# Designing a minibinder against an EpsD-family isomerase

The target is an EpsD-family peptidyl-prolyl cis-trans isomerase from Sphingomonadaceae, possibly just one domain of it.

Target sequence: MALLLLAGCQKTPKGQVIAIVNGDEISIEQLSAEIRDIAVPDSMDRTQLRKAILQGLIDRHLEVEEARKRGLDKTPEFVLLKKRNEEELLASLLGEKVAATVPMPVDTEIRDYIYANPLQFARRQRLFMDQLAFAPPKNRASLSVLADAHSMDEAVAALQSIGIVPARGQGVIDTGQTEPGVARQLDEAPEGEPILLPQGDRLIVGVITRREPIAMPPAESRLAAGLAVRGATLLRESQAQVAAARSTAKISYEPGYEPEKAPAAK

The site is largely helical, drawing on target residues from Glu88 to Ile110 and from Ala219 to Ser238, along with nearby loops. The binder has 75 residues and three helices.

Starting binder: MDEEEESEAFFEEALKYIMEFLKKELEEGGEDLSDETLAEAIKALAEQLNGNKKKSRLKRLVRKLRRFYKKLRRR

All structures and changes in binding described here are computed predictions, with no measurement to confirm them.

## Variant 1

Problem: How does changing the binder's Glu25 to Asp, in helix 1, affect predicted binding?

Solution: Asp25 comes out behind in the prediction. Glu25 forms a salt bridge with the target's Arg222, whereas the variant cannot be placed reliably on the target. Aspartate keeps the charge but is one carbon shorter, so it may lack the reach. Glu25 stays.

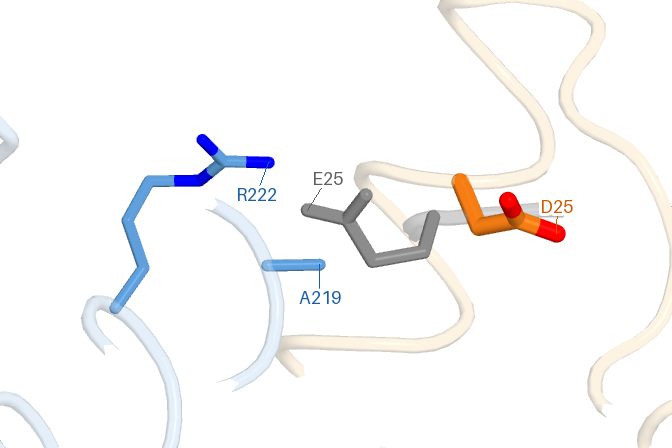
Glu25 to Asp, overlaid on the earlier pose near Ala219 and Arg222, with the old side chain gray, the new one orange and target residues blue. In every panel, a dashed line is a polar contact in that particular model; the text counts only contacts that most of the models share.

## Variant 2

Problem: What happens on changing the binder's Glu6 to Met, early in helix 1?

Solution: Met6 is favored by the calculation and is carried forward. Glu6 has no persistent contact with the target, while methionine just grazes the target's Ser238. So light a touch explains little, though shedding a charge near the interface may help.

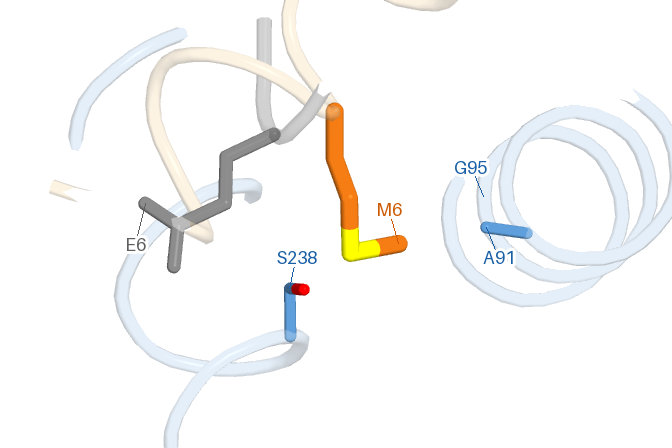
Glu6 to Met, with the target's Ala91, Gly95 and Ser238.

## Variant 3

Problem: In helix 3, does it matter if the binder goes from Arg67 to Lys?

Solution: Lys67 comes out about level with the best design so far and is not kept. Arginine only brushes the target's Ile38, Ala39 and Val40, and lysine makes no lasting contact. That marginal touch apparently contributes little.

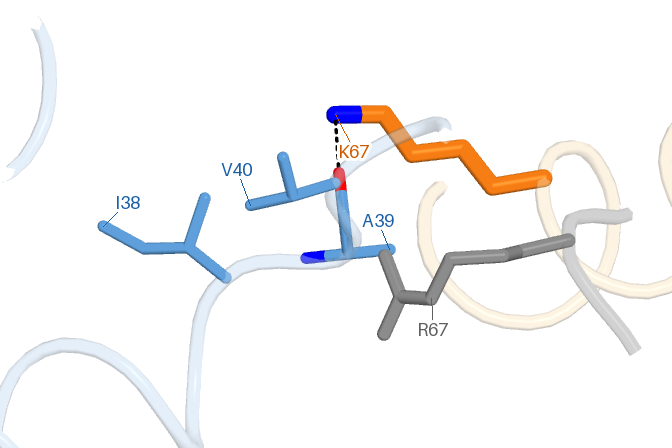
Arg67 to Lys, with the target's Ile38, Ala39 and Val40.

## Variant 4

Problem: What does the charge reversal Glu25 to Lys do in the binder's helix 1?

Solution: The calculation disfavors Lys25, so Glu25 remains. The salt bridge to the target's Arg222 gives way to a complex with no dependable placement. Lysine has length, but its positive charge would be expected to repel the arginine.

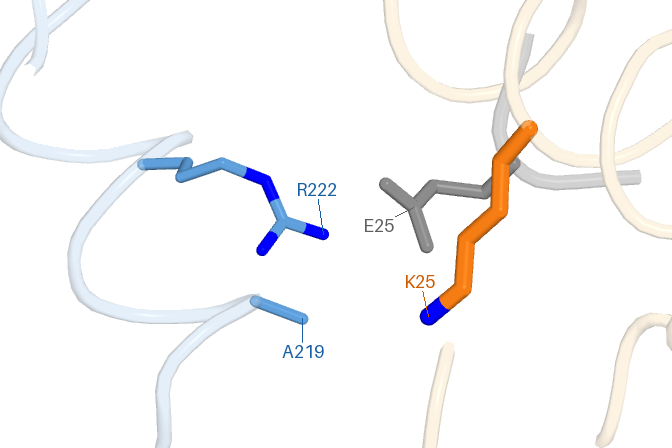
Glu25 to Lys, with the target's Ala219 and Arg222.

## Variant 5

Problem: How does Lys43 to Arg, in the binder's helix 2, compare with the best design so far?

Solution: The prediction is essentially unchanged with Arg43, and Lys43 stays. Lysine forms a salt bridge with the target's Glu220, while arginine settles on no partner. Losing the pair has no clear cost, perhaps because exposure to water weakens it.

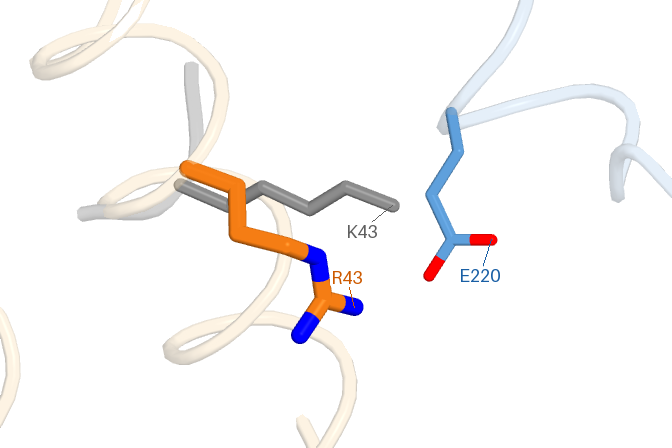
Lys43 to Arg, with the target's Glu220.

## Variant 6

Problem: Also in helix 2, what follows from changing the binder's Ala41 to Asn?

Solution: Asn41 falls behind in the prediction and is dropped. Ala41 lightly touches the target's Leu223, and the variant has no reliable bound arrangement. Asparagine is larger, polar and less suited to helices, so it may disturb the packing or the helix itself.

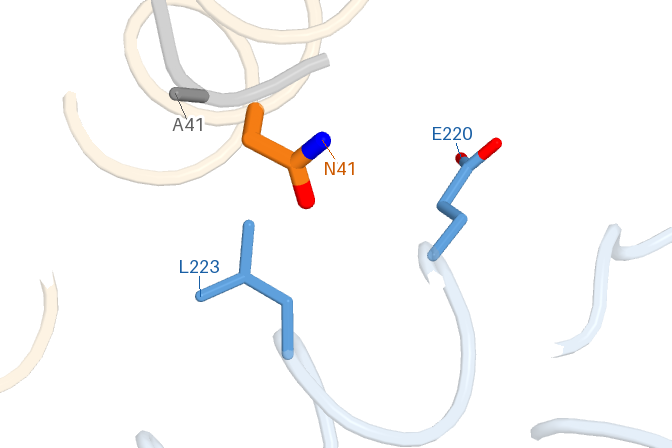
Ala41 to Asn, overlaid on the earlier pose, with the target's Glu220 and Leu223.

## Variant 7

Problem: What is the effect of Arg63 to Phe in the binder's helix 3?

Solution: The calculation has no real preference, so Phe63 is not adopted. Both side chains rest against the target's Ala39. An aromatic ring seems to offer this small residue nothing beyond what arginine's carbon chain provides.

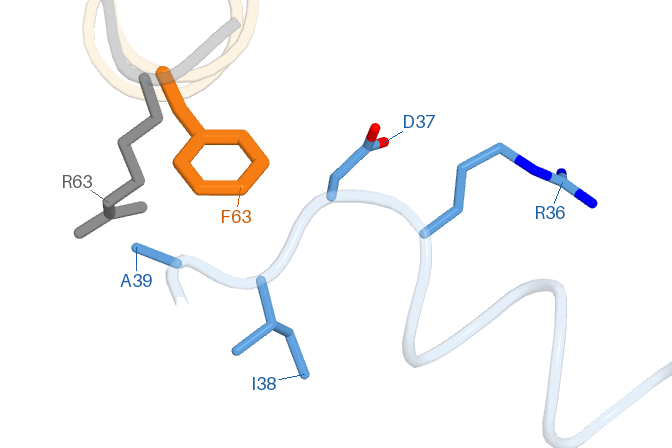
Arg63 to Phe, with the target's Arg36, Asp37, Ile38 and Ala39.

## Variant 8

Problem: How does the binder fare with Glu40 to Ile, in helix 2?

Solution: Ile40 comes out ahead in the prediction and joins Met6 in the best design so far. Glu40 sits close to the target's Glu220, negative against negative. Isoleucine packs against that same residue, probably relieving the repulsion. The gain comes even though the binder's Phe10 loses contact with the target's Leu234.

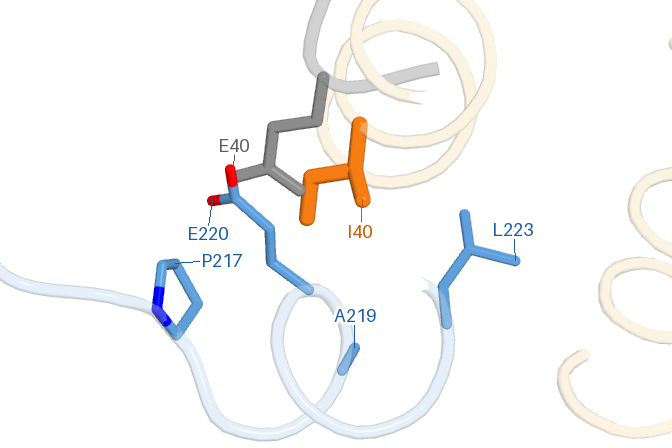
Glu40 to Ile, with the target's Pro217, Ala219, Glu220 and Leu223.

## Variant 9

Problem: What comes of changing the binder's Ile18 to Val, in helix 1?

Solution: Val18 roughly ties in the prediction, and Ile18 is retained. Both pack against the target's Leu227, suggesting that a slightly smaller branched side chain suffices. Elsewhere, the binder's Glu47 gains a salt bridge to Arg124 and packing with Gln177 but nears the like-charged Asp174, while the binder's Arg60 leaves Asp37.

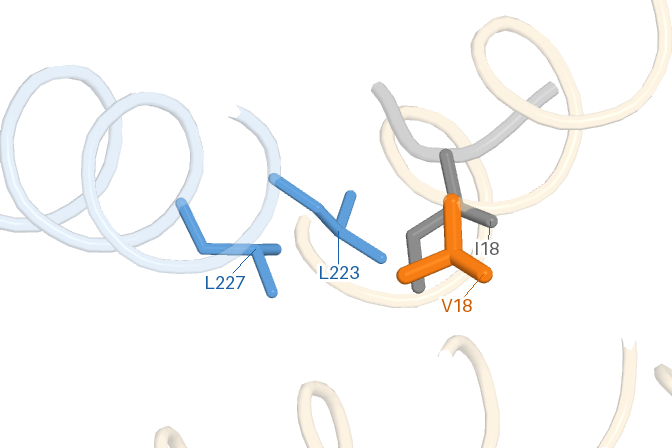
Ile18 to Val, with the target's Leu223 and Leu227.

## Variant 10

Problem: At the same binder position, what about Ile18 to Tyr?

Solution: Tyr18 is strongly disfavored by the calculation and is discarded. Isoleucine lies against the target's Leu227, but with tyrosine no trustworthy complex emerges. Since valine is tolerated, the likely trouble is a bulky, polar-tipped ring in a tight nonpolar space.

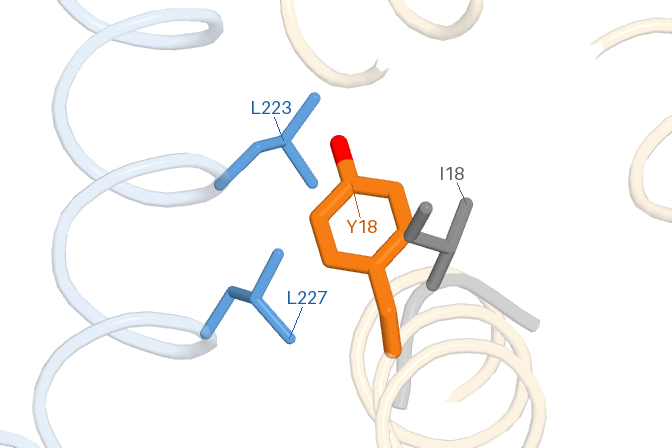
Ile18 to Tyr, with the target's Leu223 and Leu227.

## Variant 11

Problem: How does the prediction respond to Ala9 to Phe in the binder's helix 1?

Solution: The calculation favors Phe9, which is carried forward. Alanine makes only glancing contact with the target's Ser92, whereas phenylalanine lies across Gly95 and Ala99. These small residues plausibly leave a flat patch for the ring to cover. The binder's Phe10 also regains contact with Leu234.

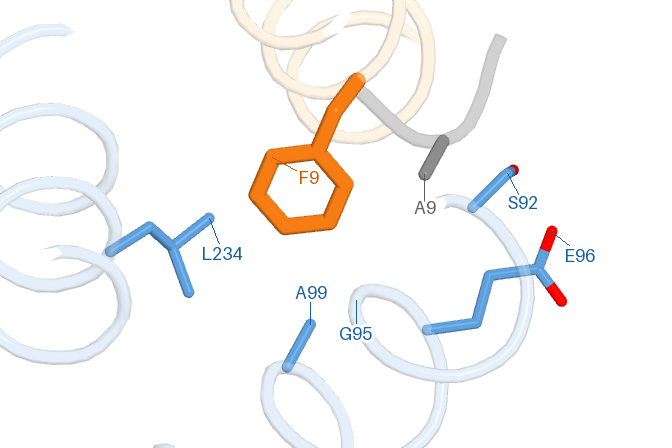
Ala9 to Phe, with the target's Ser92, Gly95, Glu96, Ala99 and Leu234.

## Variant 12

Problem: What does Lys70 to Glu do in the binder's helix 3?

Solution: Glu70 is neither favored nor disfavored, and Lys70 stays. Lysine only skims the target's Asp42, and glutamate holds no contact, so charge here probably matters little. The binder's Glu47 also loses a hydrogen bond to Gln177, without evident cost.

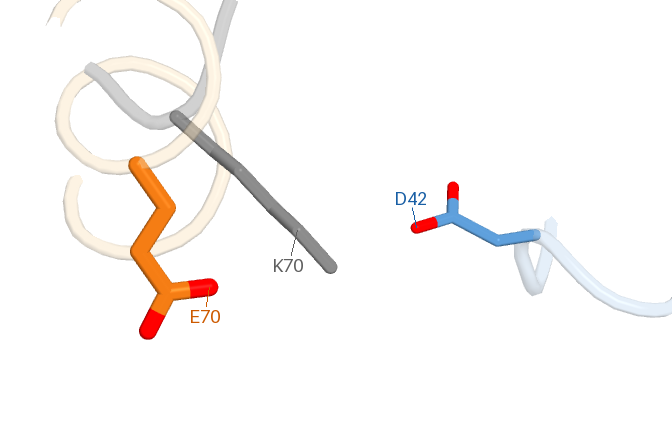
Lys70 to Glu, with the target's Asp42.

## Variant 13

Problem: With Met6, Phe9 and Ile40 now in the binder, how does Glu25 to Asp fare?

Solution: Asp25 again comes out behind in the prediction, so Glu25 is kept. The salt bridge to the target's Arg222 disappears, with no steady contact replacing it. Along helix 1, Phe9 loses the target's Ala99, Phe21 loses Ala219, and Lys24 loses its salt bridge to Asp107. Glutamate's reach may therefore help seat the whole helix.

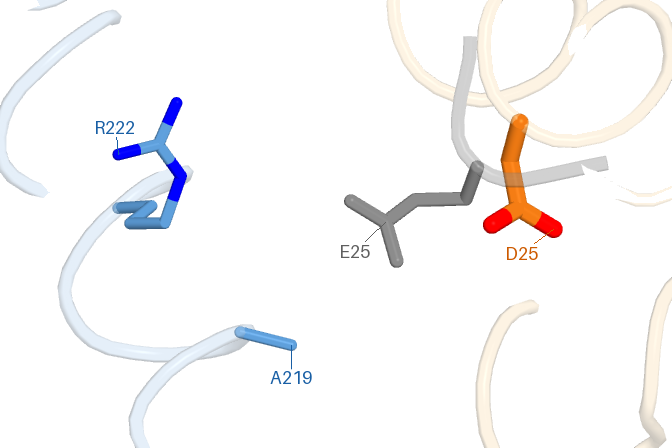
Glu25 to Asp, with the target's Ala219 and Arg222.

## Variant 14

Problem: What results from changing the binder's Phe10 to Leu, in helix 1?

Solution: The prediction puts Leu10 ahead, and it is kept. Both side chains pack against the target's Leu234 and Leu235, but now the binder's Met6 also meets Leu235, and its Tyr17 meets Arg230. The smaller leucine may let the helix settle closer.

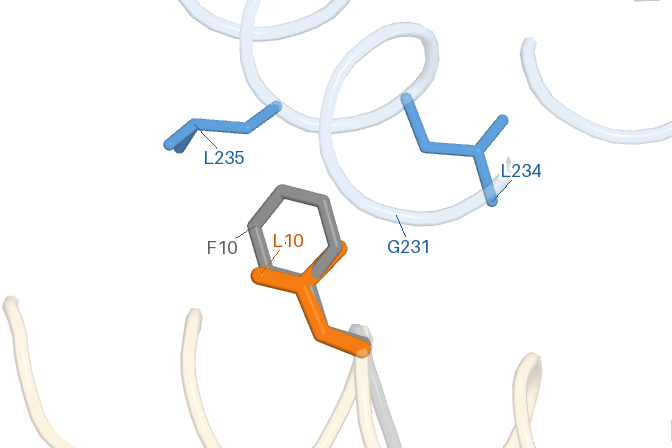
Phe10 to Leu, with the target's Gly231, Leu234 and Leu235.

## The resulting design

The best design overall combines Glu6 to Met, Ala9 to Phe, Phe10 to Leu and Glu40 to Ile. It comes out far ahead of the start in the prediction, with a confidently modelled interface.

Final binder: MDEEEMSEFLFEEALKYIMEFLKKELEEGGEDLSDETLAIAIKALAEQLNGNKKKSRLKRLVRKLRRFYKKLRRR

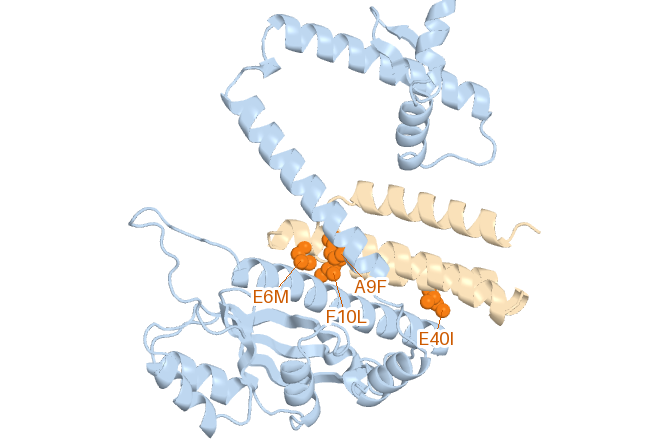
The final complex, with the target pale blue, the binder pale orange and side chains that differ from the start as orange spheres.

## What this target wants from a binder

The predictions favor a largely nonpolar face on the binder's helix 1: methionine at 6 against the target's Leu235 and Ser238, an aromatic ring at 9 over Gly95 and Ala99, leucine at 10 against Leu234 and Leu235, and isoleucine or valine at 18 against Leu227. The binder's Glu13, Tyr17 and Phe21 also carry the modelled interface, though no substitution tests them.

At binder position 25, the calculation favors glutamate, with the charge and length to pair with the target's Arg222. On helix 2, it prefers isoleucine to glutamate at 40, beside the target's Glu220, and alanine to asparagine at 41. The substitutions tried at 43, 63, 67 and 70 make little difference.

The predictions argue against shortening or reversing the charged side chain at 25, a bulky ring at 18, a larger polar residue at 41 and a negative charge at 40.